# Designing an antibody against a plant MYB protein

The target is a putative MYB family transcription factor from a seed plant, possibly just one domain of it. The antibody Fv sits against a helical surface and a nearby loop. All structures and binding effects here are computed, not measured.

Target: MVRPPCCDRLNVKRGLWTAEEDAKMLAHVSKHGTGNWTAVPKKAGLQRCGKSCRLRWTNYLRPDLKHDSFTPKKRK

Starting Fv: VH: QVQLVESGGGVVQPGRSLRLSCAASGFTFSSHFMHWIRQSPGKGLEWVAIILRSGGTAYYADSVKGRFTISRDNSKNTLYLQMNSLRAEDTAVYYCAKGINSRSTYFFLMDVWGQGTTVTVSS VL: DIQMTQSPSTLSTSVGDRVTITCRASQSIGGMLAWYQQKPGKAPKLLIYKASTLESGVPSRFSGSGSGTEFTLTISSLQPDDFATYYCQQALFPPTFGQGTKLEIK

The predicted pose of the binder on its target:
Amino acid sequence: MVRPPCCDRLNVKRGLWTAEEDAKMLAHVSKHGTGNWTAVPKKAGLQRCGKSCRLRWTNYLRPDLKHDSFTPKKRK
Amino acid sequence: QVQLVESGGGVVQPGRSLRLSCAASGFTFSSHFMHWIRQSPGKGLEWVAIILRSGGTAYYADSVKGRFTISRDNSKNTLYLQMNSLRAEDTAVYYCAKGINSRSTYFFLMDVWGQGTTVTVSS
Amino acid sequence: DIQMTQSPSTLSTSVGDRVTITCRASQSIGGMLAWYQQKPGKAPKLLIYKASTLESGVPSRFSGSGSGTEFTLTISSLQPDDFATYYCQQALFPPTFGQGTKLEIK
Repeated sequence: MVRPPCCDRLNVKRGLWTAEEDAKMLAHVSKHGTGNWTAVPKKAGLQRCGKSCRLRWTNYLRPDLKHDSFTPKKRK
Repeated sequence: QVQLVESGGGVVQPGRSLRLSCAASGFTFSSHFMHWIRQSPGKGLEWVAIILRSGGTAYYADSVKGRFTISRDNSKNTLYLQMNSLRAEDTAVYYCAKGINSRSTYFFLMDVWGQGTTVTVSS
Repeated sequence: DIQMTQSPSTLSTSVGDRVTITCRASQSIGGMLAWYQQKPGKAPKLLIYKASTLESGVPSRFSGSGSGTEFTLTISSLQPDDFATYYCQQALFPPTFGQGTKLEIK
């Protein structure tokens, strides 16, 4: 059996992030900052791997992101 | 029509407990994060607590952590706030509010508020 | 926690005036800002979220702008129904509110 990446491990959720998961991330980052993404899933109560948490924060949750959705199919 | 009705406020002595209820109607209660916010002349509007949809995860303002417990009963469309070890500075009008969970990543916004219930903590 | 500071604290105005209320965050919040209107004895009512998006049913004379640390609420032509107290709220965690701006008849 091939050893999966951290995002493919047992009990690691895949697919689109929910509002509940995003709220847990925002609460975690406000208290602990960004930095130790490996520890984030356990500390935030998420069934995601650290890489998934970092990508979600960096690409979608950072308050400095511009959310200019001008394409008809932009997913929000 | 979305409606939130708080109840359970009153006058109590410091150190006592009080339980607030918020009856919700006109929307799918179980699909929304729910909040308590309080308002006092001294501190203005102050967010108190949020509970996520299933009721398994809640967050609190530091000023109430360890003393207050937010909970929900999705079968009764009711939000609760158990307030223990009450202090004079907890005196306020308490509002429940519906979160905008359906709006992507902005979960700590509150679109509909109840009319409030008054809690007075004095000797 | 992120502090929200509104100015002015009180604003005396007349019907028909253009009104601008400002809100400053102690650190960048991006566009994570809401504005509420509150009349005496009533709960706050959401006017604007995401800094500039009007809530359904809010008159178009209300507008919001800004990002980062500086935000404005503008009423383009004040109506009698608009005399109230206005609050900003940052929507990061934990949510915090400004002290309010009371809009009064001159």

Numbering runs sequentially along each chain. Residues marked heavy-chain or light-chain are the antibody's, and their contact partners are the target's. Each round mutates the incumbent, the best design so far, and is compared with it.

1. Heavy-chain Y106P comes with light-chain G30L. The tyrosine grazes His67, and the glycine grazes Pro63 and Asp64. Is predicted binding up, down, or flat? Down, so the incumbent stays. Light-chain Leu30 packs on Pro63 and Asp64, but heavy-chain Pro106 has no steady contact and the pose shifts. Proline may distort CDR-H3.

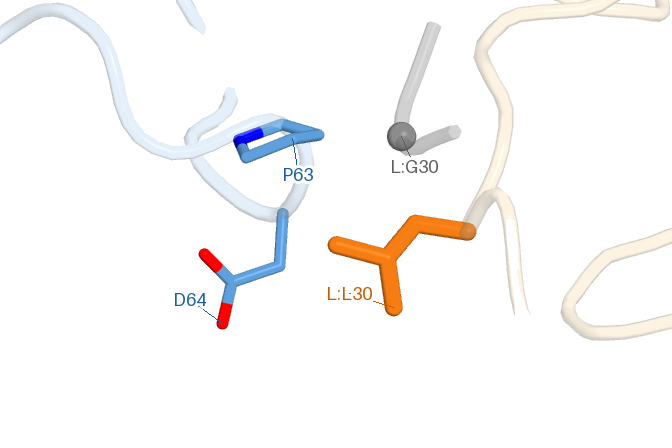
Light-chain G30L beside Pro63 and Asp64, with the old side chain gray, the new one orange and target residues blue. Dashes in these pictures mark polar contacts in a single prediction; the text counts only contacts that most of the models share.

2. Heavy-chain F33K and S104Y replace a ring resting on Ala19, Glu20 and Ala23, and a serine with no steady contact. Is predicted binding gained or reduced? Greatly reduced, and both are dropped. No reliable pose emerges. The small alanines may need a broad nonpolar cover, though the added tyrosine could also interfere.

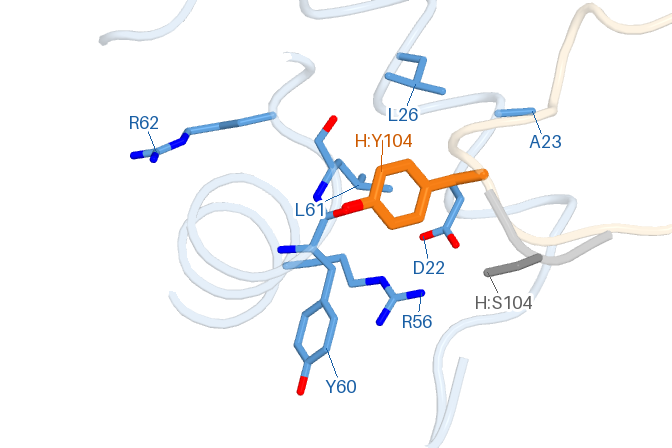
Heavy-chain S104Y laid onto the earlier pose, near Asp22, Leu26, Tyr60 and Leu61.

3. Heavy-chain S104E accompanies light-chain G31R. The serine has no lasting partner, and the glycine brushes Pro63. What is the computed consequence for binding? Essentially none, so the incumbent stands. Heavy-chain Phe107 gains contact with Leu61, but neither new charge finds a steady partner, which may explain the tie.

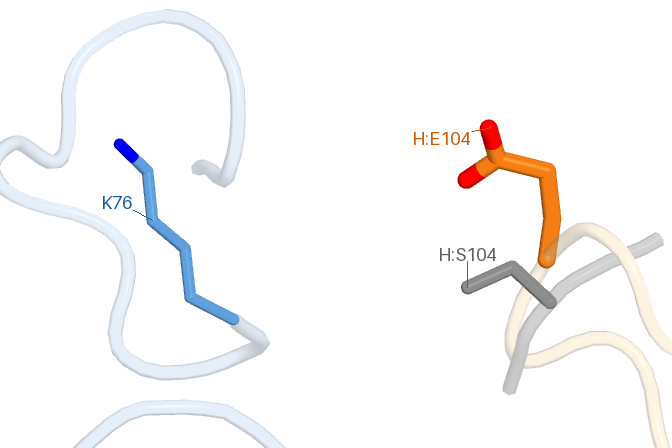
Heavy-chain S104E with the target's Lys76.

4. Heavy-chain Y106F joins light-chain F93L. The tyrosine skims His67, while the phenylalanine packs on Ala27 and Ser30, with a backbone hydrogen bond to the latter. Does modelled binding rise, fall, or hold? It holds, and neither is kept. Light-chain Leu93 retains the Ala27 contact and the bond. Light-chain Gly31 gains a backbone bond to Pro63, perhaps offsetting lost heavy-chain contacts with Glu20 and Ala23.

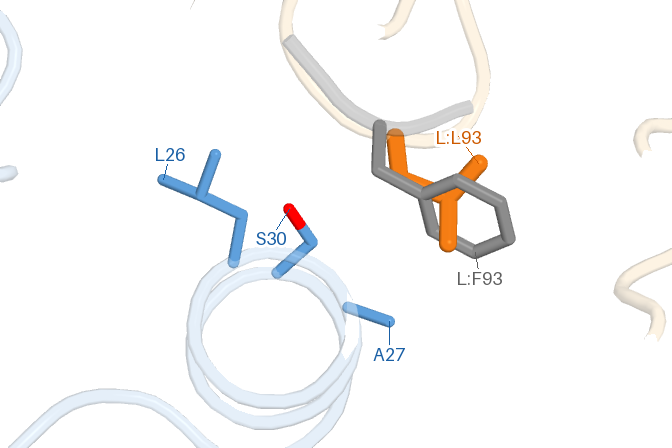
Light-chain F93L beside Leu26, Ala27 and Ser30.

5. Heavy-chain F33I alters the ring over Ala19, Glu20 and Ala23, while light-chain G31P replaces the glycine brushing Pro63. Is binding expected to strengthen or weaken? To weaken sharply, so both are discarded. The model cannot place the antibody confidently. Isoleucine may cover the helix poorly, or proline may strain CDR-L1.

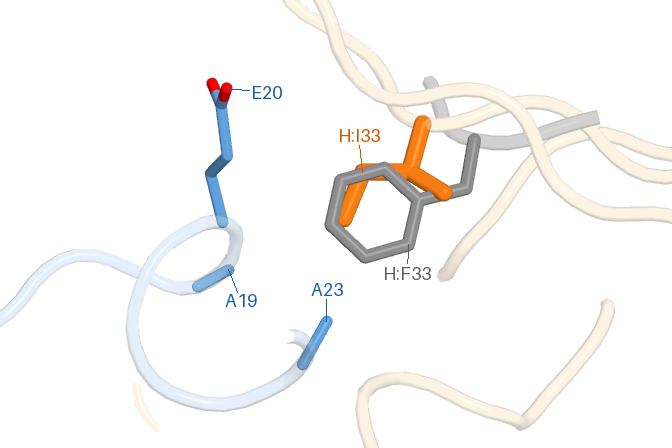
Heavy-chain F33I beside Ala19, Glu20 and Ala23.

6. Heavy-chain S104D changes a serine without steady contacts, and light-chain F93Y adds a hydroxyl to the ring on Ala27 and Ser30. What is the predicted effect on binding? A large loss, and the incumbent remains. The pose becomes uncertain. Another acid, glutamate, was tolerated at heavy-chain 104, so suspicion leans toward the hydroxyl, which is costly to bury unpaired.

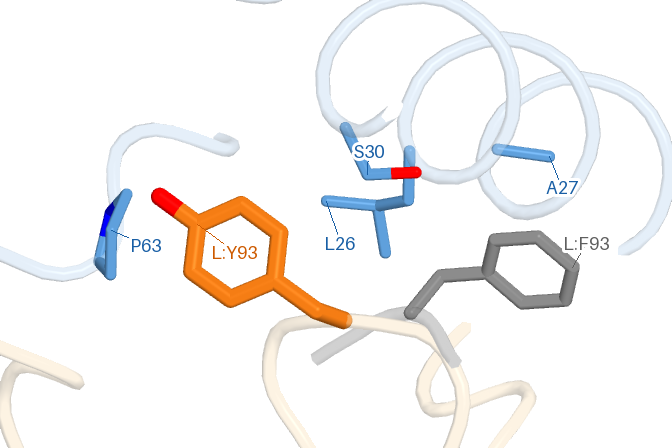
Light-chain F93Y laid onto the earlier pose, near Leu26, Ala27, Ser30 and Pro63.

7. Heavy-chain L52I is paired with light-chain I29K. The leucine lies against Glu20 and Ala23, and the isoleucine hardly reaches Pro63. Is computed binding up, down, or flat? Far down, and neither survives. No dependable pose appears. Branching near the backbone may spoil the heavy-chain fit, or lysine may unsettle CDR-L1, where this position usually points inward.

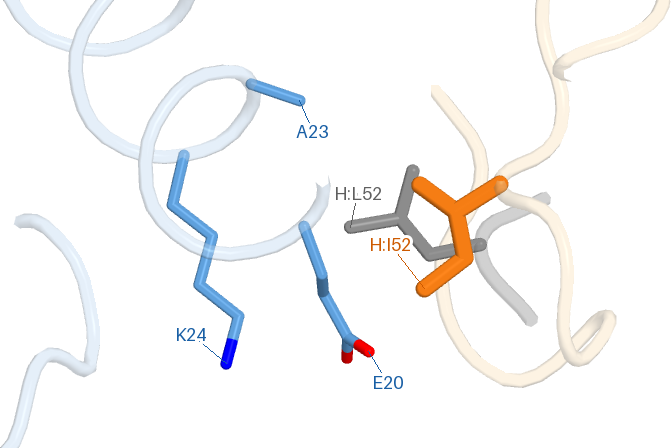
Heavy-chain L52I beside Glu20, Ala23 and Lys24.

8. Heavy-chain T105I comes with light-chain M32R. The threonine grazes Asp22 and Leu61, and the methionine packs on Pro63. Is predicted binding gained or reduced? Gained, and both enter the incumbent. Heavy-chain Ile105 packs on Tyr60 and His67, while light-chain Arg32 hydrogen-bonds to the backbone of Leu61 and Arg62. Isoleucine offers the rings more nonpolar surface, and arginine suits exposed carbonyls. Either or both could account for the gain.

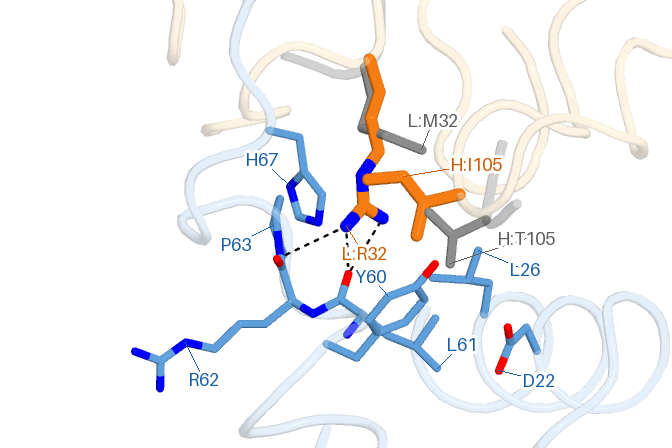
Light-chain M32R and heavy-chain T105I among Tyr60, Leu61, Arg62, Pro63 and His67.

9. Heavy-chain L52V shortens the leucine on Glu20 and Ala23. Light-chain F93Y changes the ring now touching Leu26, Ala27 and Ser30. What follows for modelled binding? A steep decline, so both are rejected. There is no trustworthy pose. Valine shares isoleucine's early branching, and this tyrosine also featured in round 6, so both are suspects.

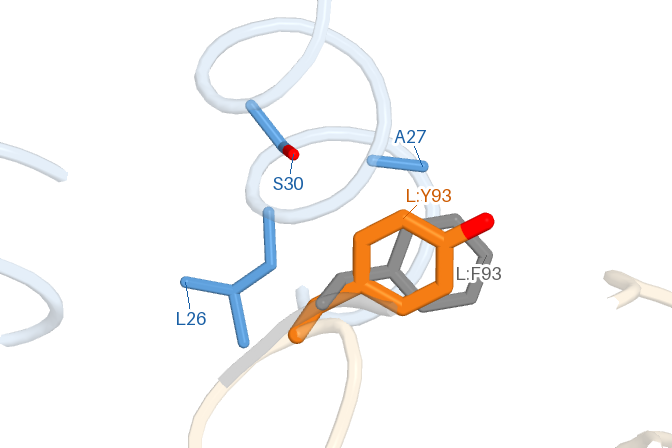
Light-chain F93Y beside Leu26, Ala27 and Ser30.

10. Heavy-chain T57I and light-chain P94Q replace a threonine packed on Lys24 and a proline skimming Ser30. Does expected binding rise, fall, or hold? It falls, and the incumbent stays. The isoleucine still meets Lys24, but the glutamine has no steady partner. The pose shifts, probably at a cost: heavy-chain Phe33 and Phe108 leave Ala23, and heavy-chain Arg53 loses its backbone bond to Glu20.

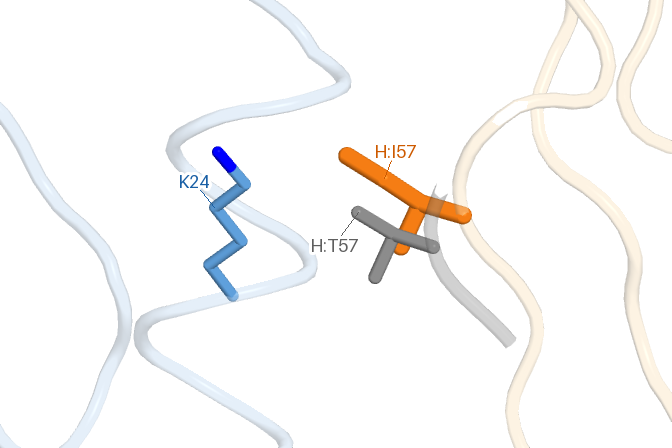
Heavy-chain T57I beside Lys24.

11. Heavy-chain F33L changes the ring on Ala19, Glu20 and Ala23. Light-chain R32T removes the arginine bonded to Leu61 and Arg62. Is binding predicted to strengthen or weaken? To weaken greatly, and neither is retained. No convincing pose forms. Threonine is probably too short to make those bonds, and every replacement of heavy-chain Phe33, though always paired, has fared badly.

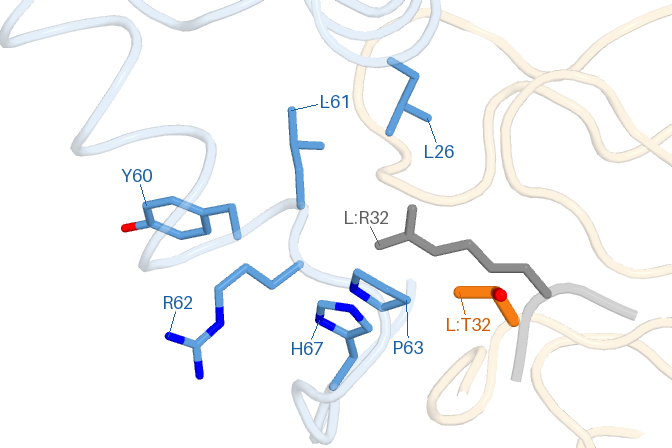
Light-chain R32T near Leu61, Arg62 and Pro63.

12. Heavy-chain R53P accompanies light-chain L92W. The arginine packs on Glu20 and makes a backbone hydrogen bond to it, while the leucine rests on Pro63. What is the computed effect on binding? A decline, leaving the incumbent in place. The tryptophan adds contact with Leu26, but light-chain Arg32 loses its bond to Arg62. Heavy-chain Ser54 bonds to Glu20, whereas the proline only packs there. Its lack of both charge and a backbone NH may matter.

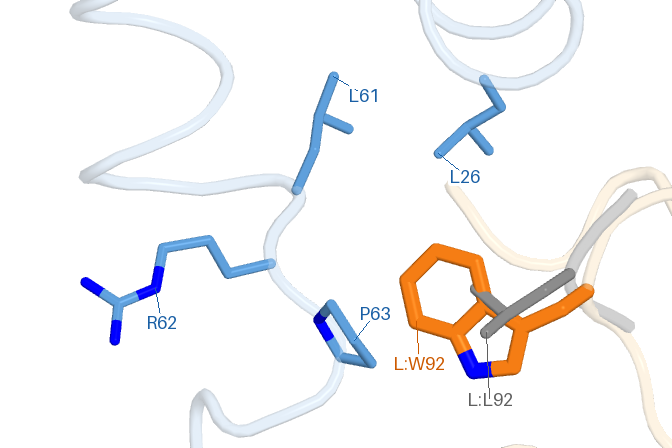
Light-chain L92W among Leu26, Leu61, Arg62 and Pro63.

13. Light-chain P94L alone replaces the proline grazing Ser30. Is predicted binding up, down, or flat? Up, and the mutation is kept. The leucine has no steady contact. The pose shifts, and light-chain Phe93 reaches Val29 while losing its Ala27 contact and Ser30 bond. These contacts do not readily explain the gain.

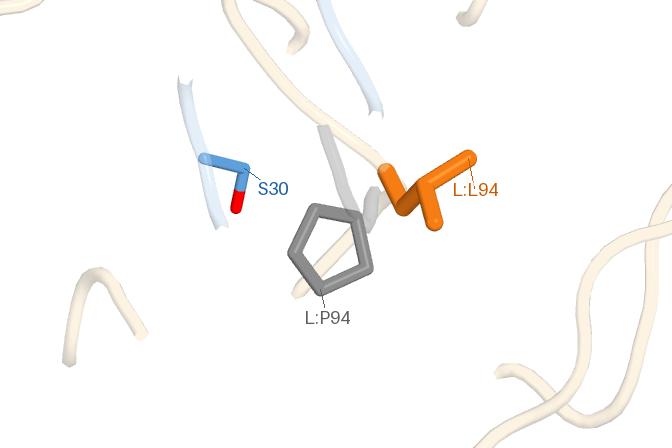
Light-chain P94L near Ser30.

14. Light-chain L92F and F93L swap a leucine on Pro63 and a phenylalanine on Leu26, Val29 and Ser30. Is modelled binding gained or reduced? Gained, and both are carried forward. Light-chain Phe92 packs on Trp57 as well as Pro63, light-chain Leu93 keeps its predecessor's partners, and light-chain Leu94 meets Ser30. The pair probably fits this largely nonpolar surface more closely.

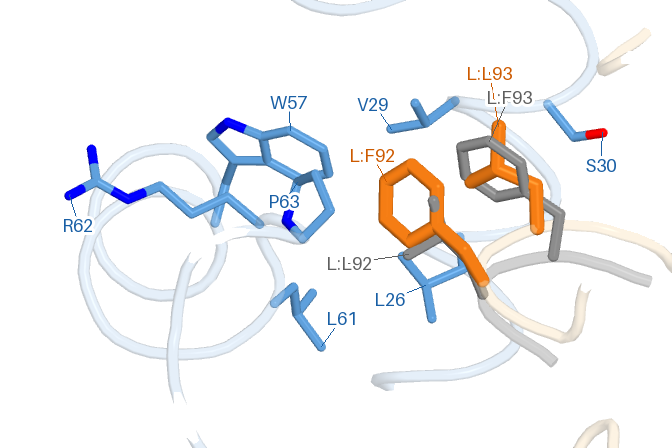
Light-chain L92F and F93L among Leu26, Val29, Ser30, Trp57 and Pro63.

15. Heavy-chain L52N and I105S replace the leucine on Glu20 and Ala23 and the isoleucine on Tyr60 and His67. What happens to predicted binding? It weakens, so both are dropped. The asparagine hydrogen-bonds to Glu20 but leaves Ala23, and the serine only brushes Ser69. Light-chain Ser28 gains a bond to Asp64, while other contacts with Ala23, Lys24 and Arg62 disappear. The new bonds apparently cannot repay the lost packing.

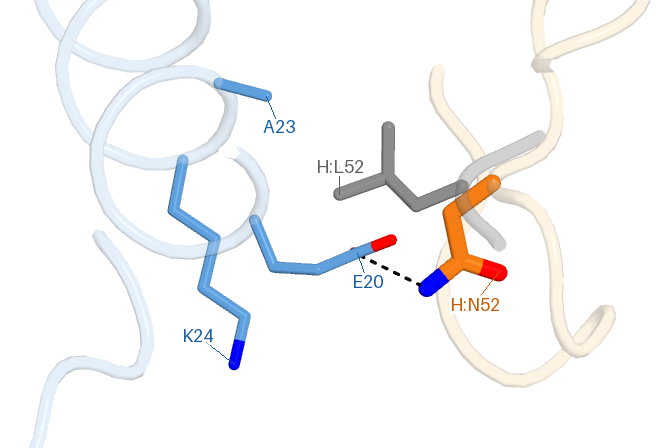
Heavy-chain L52N beside Glu20, Ala23 and Lys24.

The best design comes from round 14 and carries heavy-chain T105I with light-chain M32R, L92F, F93L and P94L. It is predicted to bind far better than the start, with a confidently modelled interface.

Final Fv: VH: QVQLVESGGGVVQPGRSLRLSCAASGFTFSSHFMHWIRQSPGKGLEWVAIILRSGGTAYYADSVKGRFTISRDNSKNTLYLQMNSLRAEDTAVYYCAKGINSRSIYFFLMDVWGQGTTVTVSS VL: DIQMTQSPSTLSTSVGDRVTITCRASQSIGGRLAWYQQKPGKAPKLLIYKASTLESGVPSRFSGSGSGTEFTLTISSLQPDDFATYYCQQAFLLPTFGQGTKLEIK

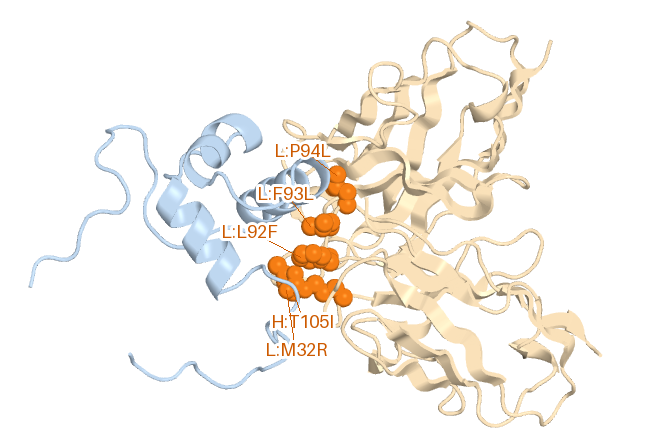
The final complex, with the target pale blue, the antibody pale orange and side chains that differ from the start as orange spheres.

The predictions favor nonpolar cover for the target's helix. Heavy-chain Phe33, Leu52, Phe107 and Phe108 surround Ala23, with heavy-chain Thr57 on Lys24 and Tyr59 on Ala27. Light-chain leucines at 93 and 94 extend the cover to Ser30. Glu20 takes polar partners, namely a salt bridge from heavy-chain Arg53 and backbone bonds with that residue and heavy-chain Ser54.

Around the target's loop, they favor nonpolar bulk at heavy-chain 105 for Tyr60 and His67, phenylalanine at light-chain 92 for Trp57 and Pro63, and a long hydrogen-bond donor at light-chain 32 for the backbone of Leu61 and Arg62.

They disfavor replacing heavy-chain Phe33 or Leu52, shortening light-chain Arg32, placing tyrosine at light-chain 93, and putting proline at heavy-chain 53 or 106 or light-chain 31. Each of these warnings rests on paired mutations, so individual blame remains an inference.